# Designing a minibinder against a Paenibacillus AbiEii/AbiGii family protein

The target is a Paenibacillus protein of the nucleotidyl transferase AbiEii/AbiGii toxin family, possibly a single domain of it.

Target sequence: MRHIYRVTEAIHSKGISYAIGGSGLLLSLGLISAMNDWDVMTEAPLDALIASLYKERIEVLPSGDEPFNSQYRLLVQTDDKPIEIIGSFQLKTDSGIARLPAISAHIWKGLAIASPEVWAVAYELMMRPHKAELLWTYLKVNGWHPDICTKLLQEPLPSAIRSKLEQFMISNP

The starting binder is a helical protein of 71 residues: MEVVEHFLRVILQLIDRGMTPQNVAMIAELIPRARRFIEQLPPADRARARRQLDRLVRREARERREARRRQ

The target site combines a helix (Leu46, Asp47, Ile50, Ala51, Leu53), strands (Ile58, Glu59, Val60, Gln71, Tyr72) and loop residues (Tyr54, Glu56, Gly64). All structures and outcomes here are computed, not measured. Each round edits the binder and is compared with the current lead, initially the starting design.

## The target helix and its flanks

Round 1 makes Val3Ala + His6Leu + Phe7Leu in binder helix 1. Val3 rests on target Tyr54, and Phe7 on Asp47, Ile50 and Ala51. His6 lies against target Ile50, Leu53, Tyr54 and Ile58 and hydrogen-bonds to the Leu53 backbone. The variant underperforms badly in silico, with no reliable placement on the target. Lost bulk and a lost polar group could both contribute.

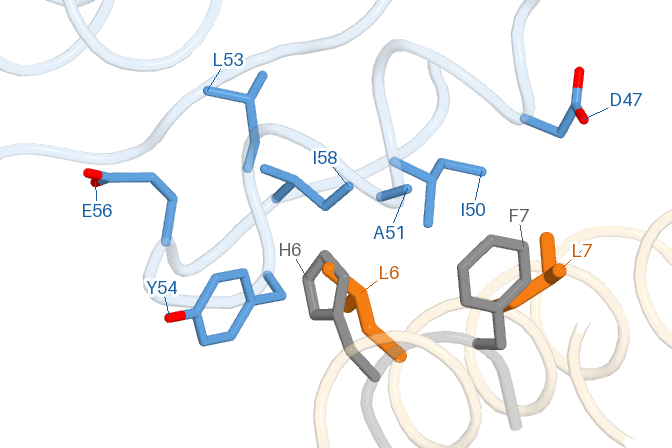
His6Leu and Phe7Leu near target Ile50, Leu53 and Tyr54, with old side chains gray, new ones orange and target residues blue. The close-ups each come from a single predicted structure, whose polar contacts are dashed; a bond that most other predictions lack is treated as absent in the text.

Round 2 tries Glu29Arg in helix 2. The glutamate hydrogen-bonds to the backbone of target Leu46 and Asp47, but sits close to Asp47's own negative charge. Performance is essentially unchanged. Arginine only grazes target Pro45 and Gln71, while binder Gln22 settles against Ser63. Relief of the repulsion may offset the lost hydrogen bonds, or this position may simply matter little.

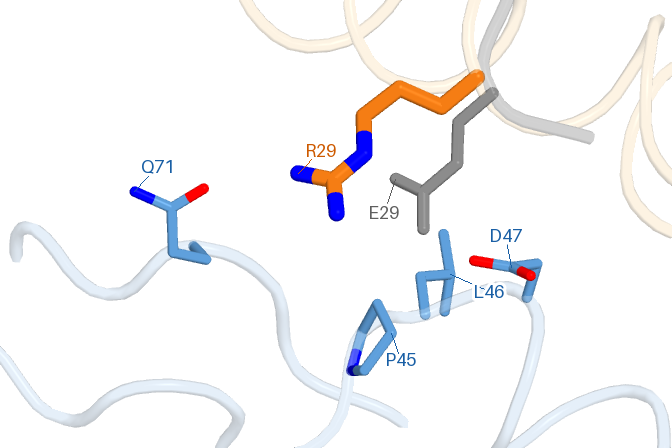
Glu29Arg beside target Pro45, Leu46, Asp47 and Gln71.

In round 3, Phe7Val replaces the ring covering target Asp47, Ile50 and Ala51. This design underperforms in silico, and its position on the target is uncertain. Valine is still hydrophobic, but probably too short to span that stretch of helix.

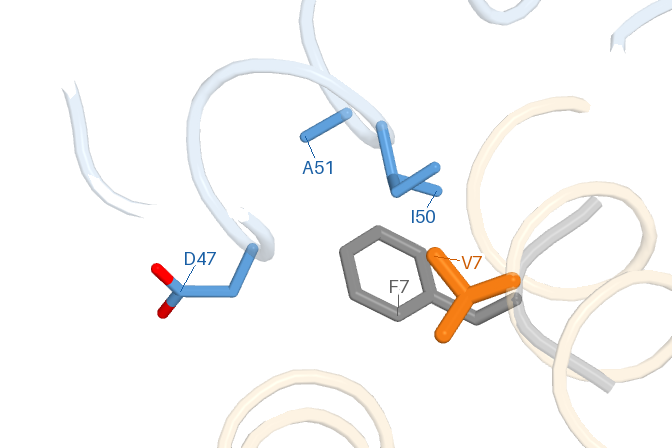
Phe7Val with target Asp47, Ile50 and Ala51.

Round 4, Val10Ala, trims a side chain lying against target Ile50 and Ile58. It underperforms by a wide margin, and no dependable complex emerges. Removing two methyl groups likely leaves a gap where the binder bridges the target's helix and strand.

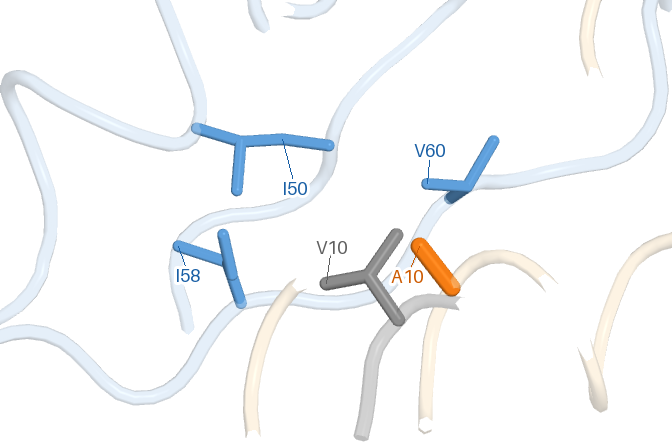
Val10Ala with target Ile50, Ile58 and Val60.

## The strand edge and the binder's periphery

Round 5 makes Arg17Lys. The arginine forms a salt bridge with target Glu59 and a hydrogen bond to the Val60 backbone. Lysine outperforms it in silico, and the variant becomes the current lead. The salt bridge survives, the Val60 bond drops out, and binder His6 gains a bond to the target's Ile50 backbone. The slimmer cation may let helix 1 sit better, though the contacts do not settle this.

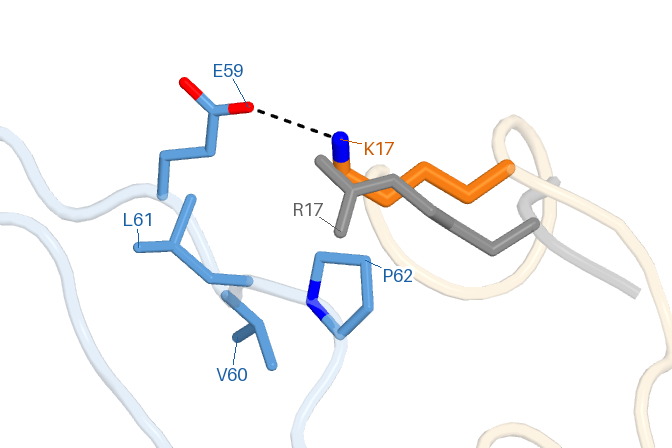
Arg17Lys beside target Glu59, Val60, Leu61 and Pro62.

Round 6 applies Gln22Asn in helix 2, where glutamine touches and hydrogen-bonds to target Ser63. The edit underperforms the current lead. Asparagine merely brushes target Ser63 and Gln71; binder His6 loses its Ile50 bond, although Val10 gains contact with Ile58. One methylene shorter, the amide presumably cannot reach Ser63 in this arrangement.

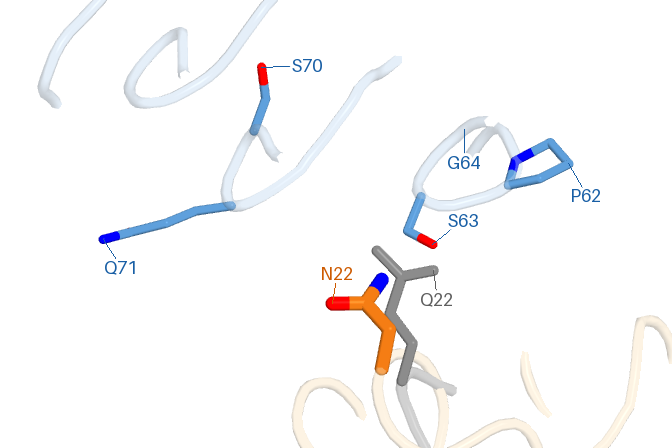
Gln22Asn near target Ser63, Gly64 and Gln71.

Round 7 tests Gln52Glu in helix 3, at a position with no lasting target contact. The result is level with the current lead, which is retained. Glutamate also stays clear of the target, so its charge appears to matter little.

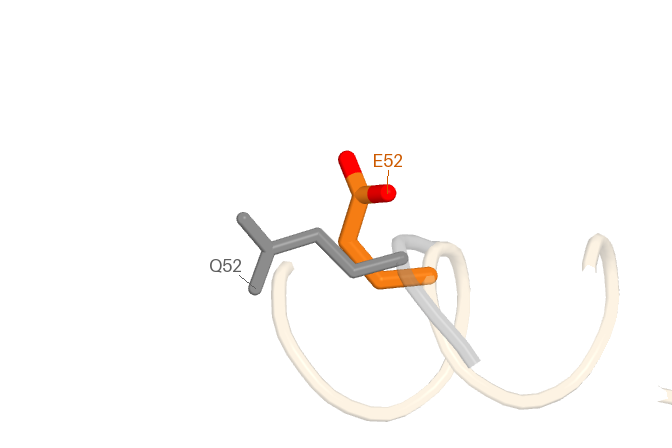
Gln52Glu, with no target residue near enough to draw.

## The contact faces of helices 1 and 2

Round 8 combines His6Trp + Lys17Met + Arg33Asn. Binder His6 bonds to the backbone of target Ile50 and Leu53, while Lys17 and Arg33 form salt bridges with target Glu59 and Asp47, respectively. The combination underperforms heavily and yields no trustworthy pose. Tryptophan may crowd its site, and neither acid keeps its cationic partner, but these effects cannot be separated.

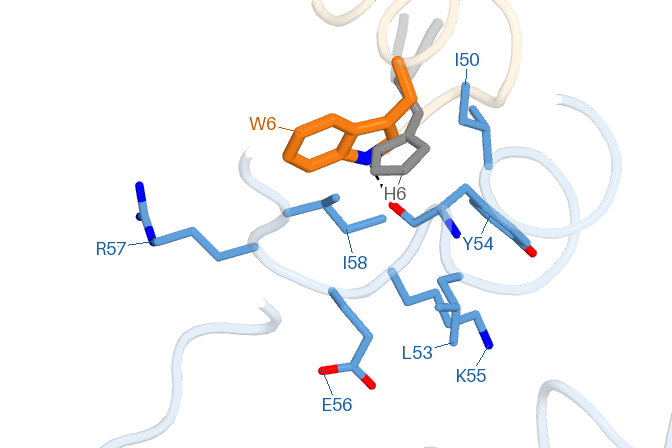
His6Trp among target Ile50, Leu53, Tyr54, Glu56 and Ile58.

Round 9 brings Val3Trp + Arg9Ile + Gln13Lys. Val3 contacts target Tyr54, which Arg9 only skims. Gln13 lies on target Glu59 and hydrogen-bonds to the backbone of Ile58 and Val60. In silico the variant greatly underperforms, leaving the binding mode unresolved. Excess bulk at position 3 is one possible cause. Another is the loss of an amide that can both donate and accept hydrogen bonds along a strand edge.

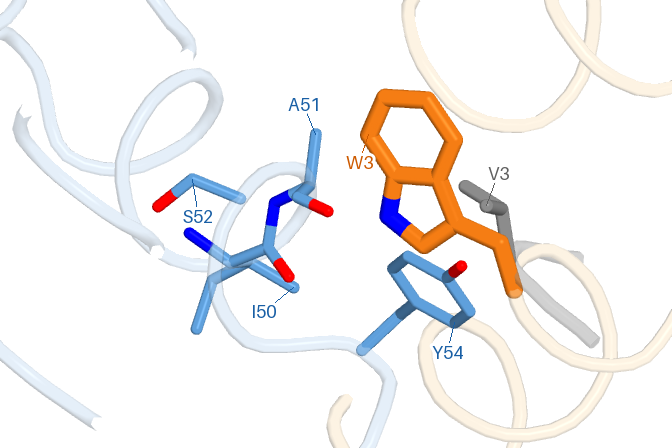
Val3Trp, overlaid on the earlier design's pose, near target Ile50, Ala51 and Tyr54.

Round 10 makes Phe7Leu + Gln22Leu + Leu30Phe. Phe7 covers target Asp47, Ile50 and Ala51, Gln22 bonds to Ser63, and Leu30 sits on Leu46 and Asp47. This set also underperforms severely, without a credible docked structure. Moving the ring from position 7 to 30 may spoil the fit at both places, and leucine cannot replace the hydrogen bond to Ser63.

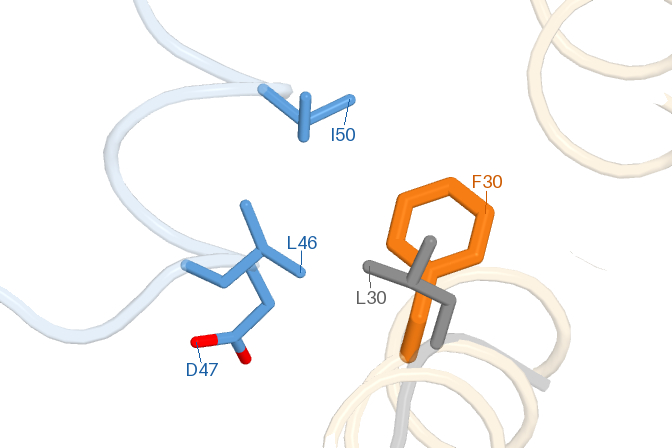
Leu30Phe, superimposed on the earlier design's pose, with target Leu46, Asp47 and Ile50.

In round 11 the edits are Phe7Ile + Lys17Glu + Glu29Asp. They affect the ring on the target helix, the salt bridge to target Glu59, and the acid near target Asp47. The design underperforms sharply and cannot be placed with confidence. Glu17 would be expected to repel Glu59, but losing the ring is a plausible cause too.

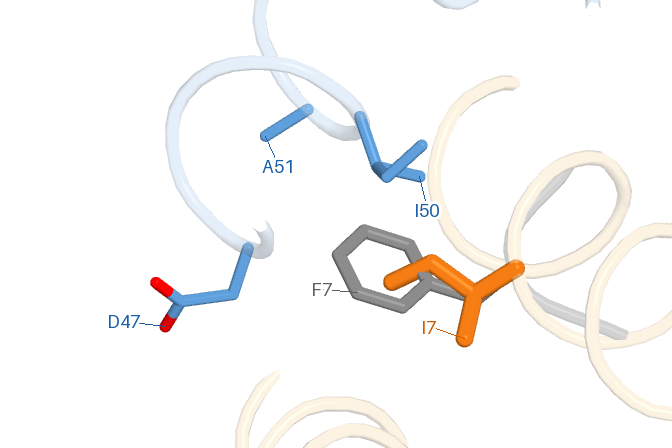
Phe7Ile, mapped onto the earlier design's pose, beside target Asp47, Ile50 and Ala51.

Round 12 makes the single edit Phe7Asn, again over target Asp47, Ile50 and Ala51. It underperforms by a large margin, with no convincing pose. Asparagine is both smaller and polar. Together with the valine result, this suggests that the patch needs a broad nonpolar cover.

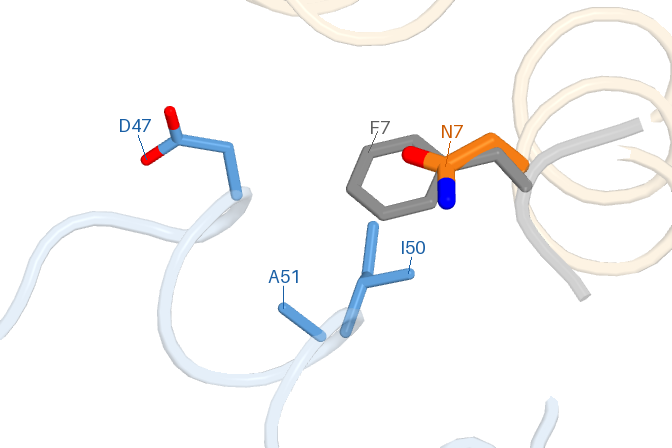
Phe7Asn facing target Asp47, Ile50 and Ala51.

## The turn around target Tyr54

Round 13 introduces His6Gln + Gln52Glu + Glu60Ala. His6 touches target Ile50, Leu53, Tyr54 and Ile58 and bonds to the Ile50 and Leu53 backbone. Binder Gln52 and Glu60, in helix 3, make no sustained contact. The variant outperforms in silico and takes over as the current lead, carrying all three edits forward.

Gln6 lies against target Ile50, Tyr54 and Ile58 and bonds to the backbone of Leu53 and Glu56, while Glu52 and Ala60 stay off the target. Binder Val10 adds contacts with Ile58 and Val60, and Lys17 rests on Glu59. Binder Gln13 loses its Glu59 contact and Val60 bond, and Gln22 its Ser63 bond. A flexible amide plausibly suits the exposed backbone at the end of the target helix. Gln52Glu was neutral alone, but the contributions of His6Gln and Glu60Ala are not isolated.

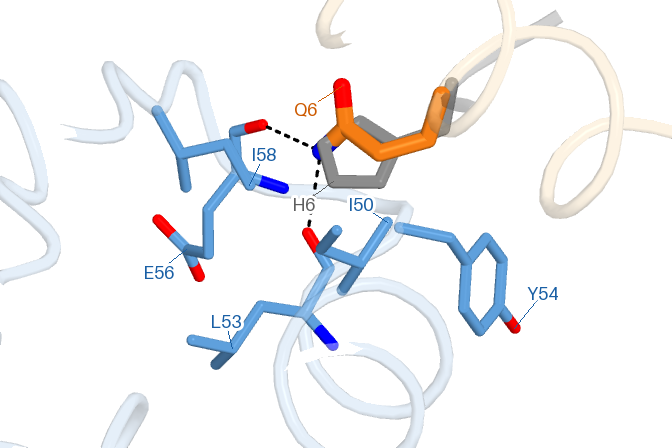
His6Gln with target Ile50, Leu53, Tyr54, Glu56 and Ile58.

Round 14 makes Gln6Met + Lys17Arg + Arg36Leu. Gln6 holds the backbone bonds just described, Lys17 engages target Glu59 and here also the Val60 backbone, and Arg36 has no persistent partner. The trio underperforms the current lead. Met6 keeps the nonpolar contacts but loses the hydrogen bonds, Arg17 keeps the salt bridge and Val60 bond and reaches target Pro62, and Leu36 stays unengaged. Binder Gln13 and Gln22 recover their lost contacts, whereas Val3 leaves target Ala51 and Val10 leaves Ile58 and Val60. Either the missing amide or the return to arginine could explain the decline.

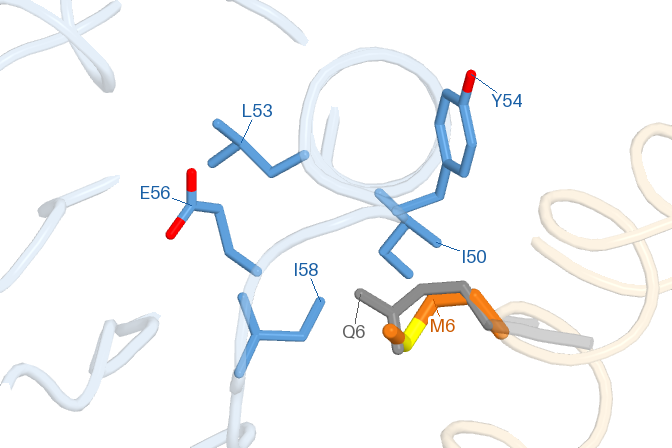
Gln6Met beside target Ile50, Leu53, Tyr54, Glu56 and Ile58.

Round 15 tries Gln6Val + Val10Glu + Gln22Val. Gln6 bonds to the turn, Val10 nestles against target Ile50, Ile58 and Val60, and Gln22 now touches Pro62. In silico this underperforms drastically, and no reliable complex is found. Burying a carboxylate among nonpolar side chains is likely costly, and Val6 cannot make the amide's hydrogen bonds.

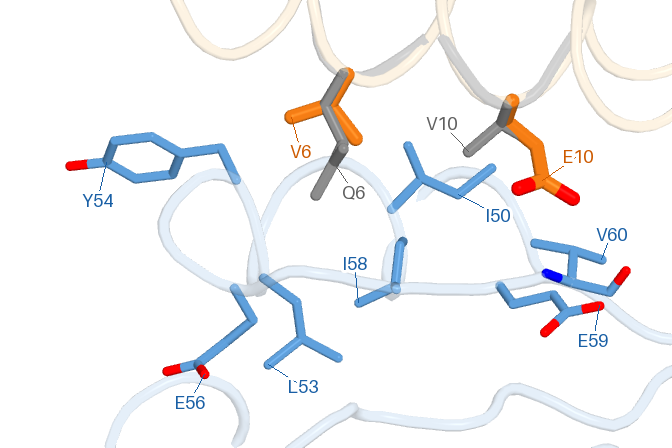
Gln6Val and Val10Glu, laid over the earlier design's pose, near target Ile50, Tyr54, Ile58 and Val60.

Round 16 makes Gln6Tyr alone, replacing the amide that bonds to target Leu53 and Glu56. Tyrosine underperforms by far, leaving the pose undetermined. Histidine was accommodated here, so a ring as such is probably not the obstacle. Tyrosine more likely is too long, carrying its polar group past the backbone partners.

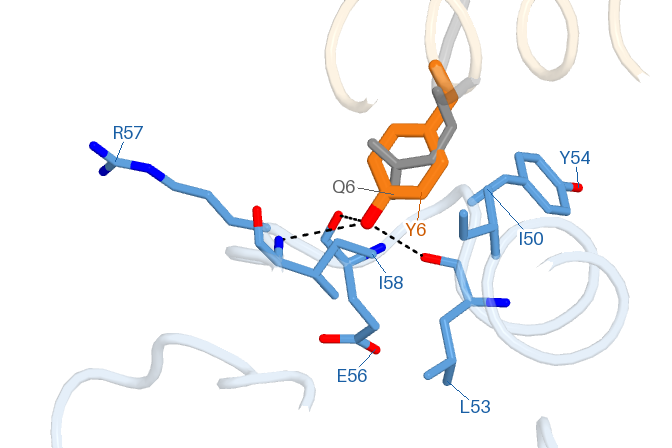
Gln6Tyr among target Ile50, Leu53, Tyr54, Glu56 and Ile58.

## Helix 2 and the surface it faces

Round 17 combines Gln22Asn + Glu29Ser + Arg36Glu. Gln22 touches target Pro62, while Glu29 and Arg36 have no stable contacts in the current lead. The combination outperforms in silico and becomes the current lead. Asn22 just grazes target Gly64, and Ser29 and Glu36 stay uninvolved. Binder Gln13 regains its Val60 backbone bond and Met26 gains contact with Leu46, while Val10 slips off Val60 and Lys17 stops resting on Glu59.

Gln22Asn underperformed alone in round 6, but it may cost less now that the Ser63 bond is already gone. Removing the acid at position 29 might also help, although Glu29Arg brought no gain. The contacts offer no clear explanation, and no single edit can take the credit.

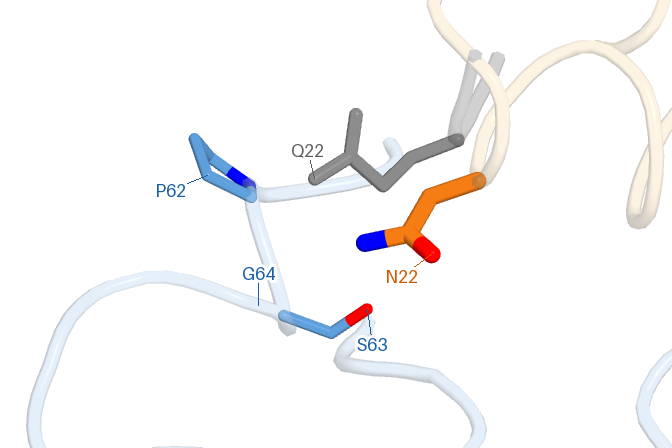
Gln22Asn near target Pro62, Ser63 and Gly64.

Round 18 makes Phe7His + Met26Phe + Arg33Lys. Phe7 covers the target helix, Met26 lies on target Leu46 and Val60, and Arg33 rests on Asp47 and forms a salt bridge with it. The variant strongly underperforms in silico. His7 touches target Asp47 and Ile50 and bonds to the Asp47 backbone, but misses Ala51. Phe26 trades Val60 for Gln71, and Lys33 loses its hold on the target.

The binder also shifts. Its Gln6 and Arg9 bond to the target's Ile58 backbone and Arg9 pairs with Glu59, while Glu2 and Val3 leave Tyr54 and Val3 leaves Ala51. The new polar contacts apparently fail to make up for the lost grip on the target helix.

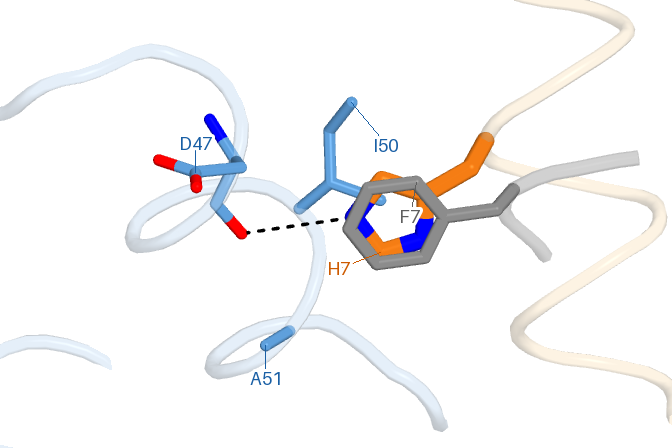
Phe7His with target Asp47, Ile50 and Ala51.

## What this target asks of a binder

The best design is the round 17 lead, carrying His6Gln + Arg17Lys + Gln22Asn + Glu29Ser + Arg36Glu + Gln52Glu + Glu60Ala. It far outperforms the start in silico and has a confidently predicted interface.

Final sequence: MEVVEQFLRVILQLIDKGMTPNNVAMIASLIPRAREFIEQLPPADRARARRELDRLVRRAARERREARRRQ

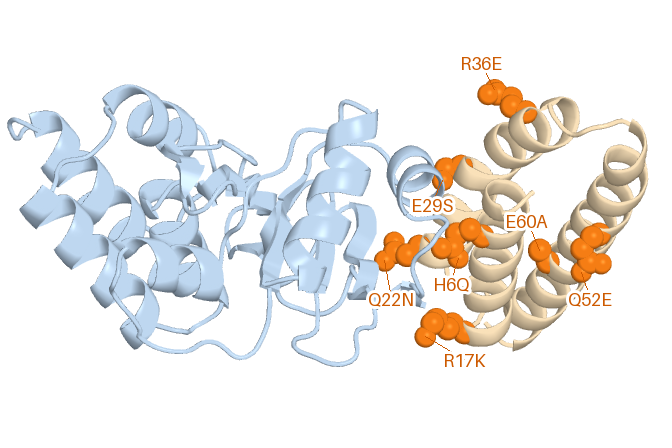
The whole final complex, with the target pale blue, the binder pale orange and side chains that differ from the start as orange spheres.

The predictions favor a closely fitted nonpolar center, with binder Phe7 across target Asp47, Ile50 and Ala51, and Val10 against Ile50 and Ile58. Single edits support both choices. Binder Val3, Leu14, Met26, Leu30 and Phe37 extend this surface over target Leu46, Ala51, Tyr54 and Val60, though none was tested alone.

Around that center, the models favor polar groups that reach exposed backbone: binder Gln6 to target Leu53 and Glu56, and Gln13 to Ile58 and Val60. Cations meet the flanking acids, with lysine preferred over arginine at binder position 17 for target Glu59, and Arg33 paired with target Asp47. Binder positions 29 and 52 appear tolerant, and the choice at 22 seems to depend on context.

The predictions argue against shrinking Phe7 or Val10, making position 7 polar, or placing tyrosine at 6. With less certainty, since the evidence comes from combined edits, they also disfavor nonpolar residues at 6, acids at 10 or 17, bulky rings at 3, 6, 26 or 30, and replacing Gln13 or Arg33.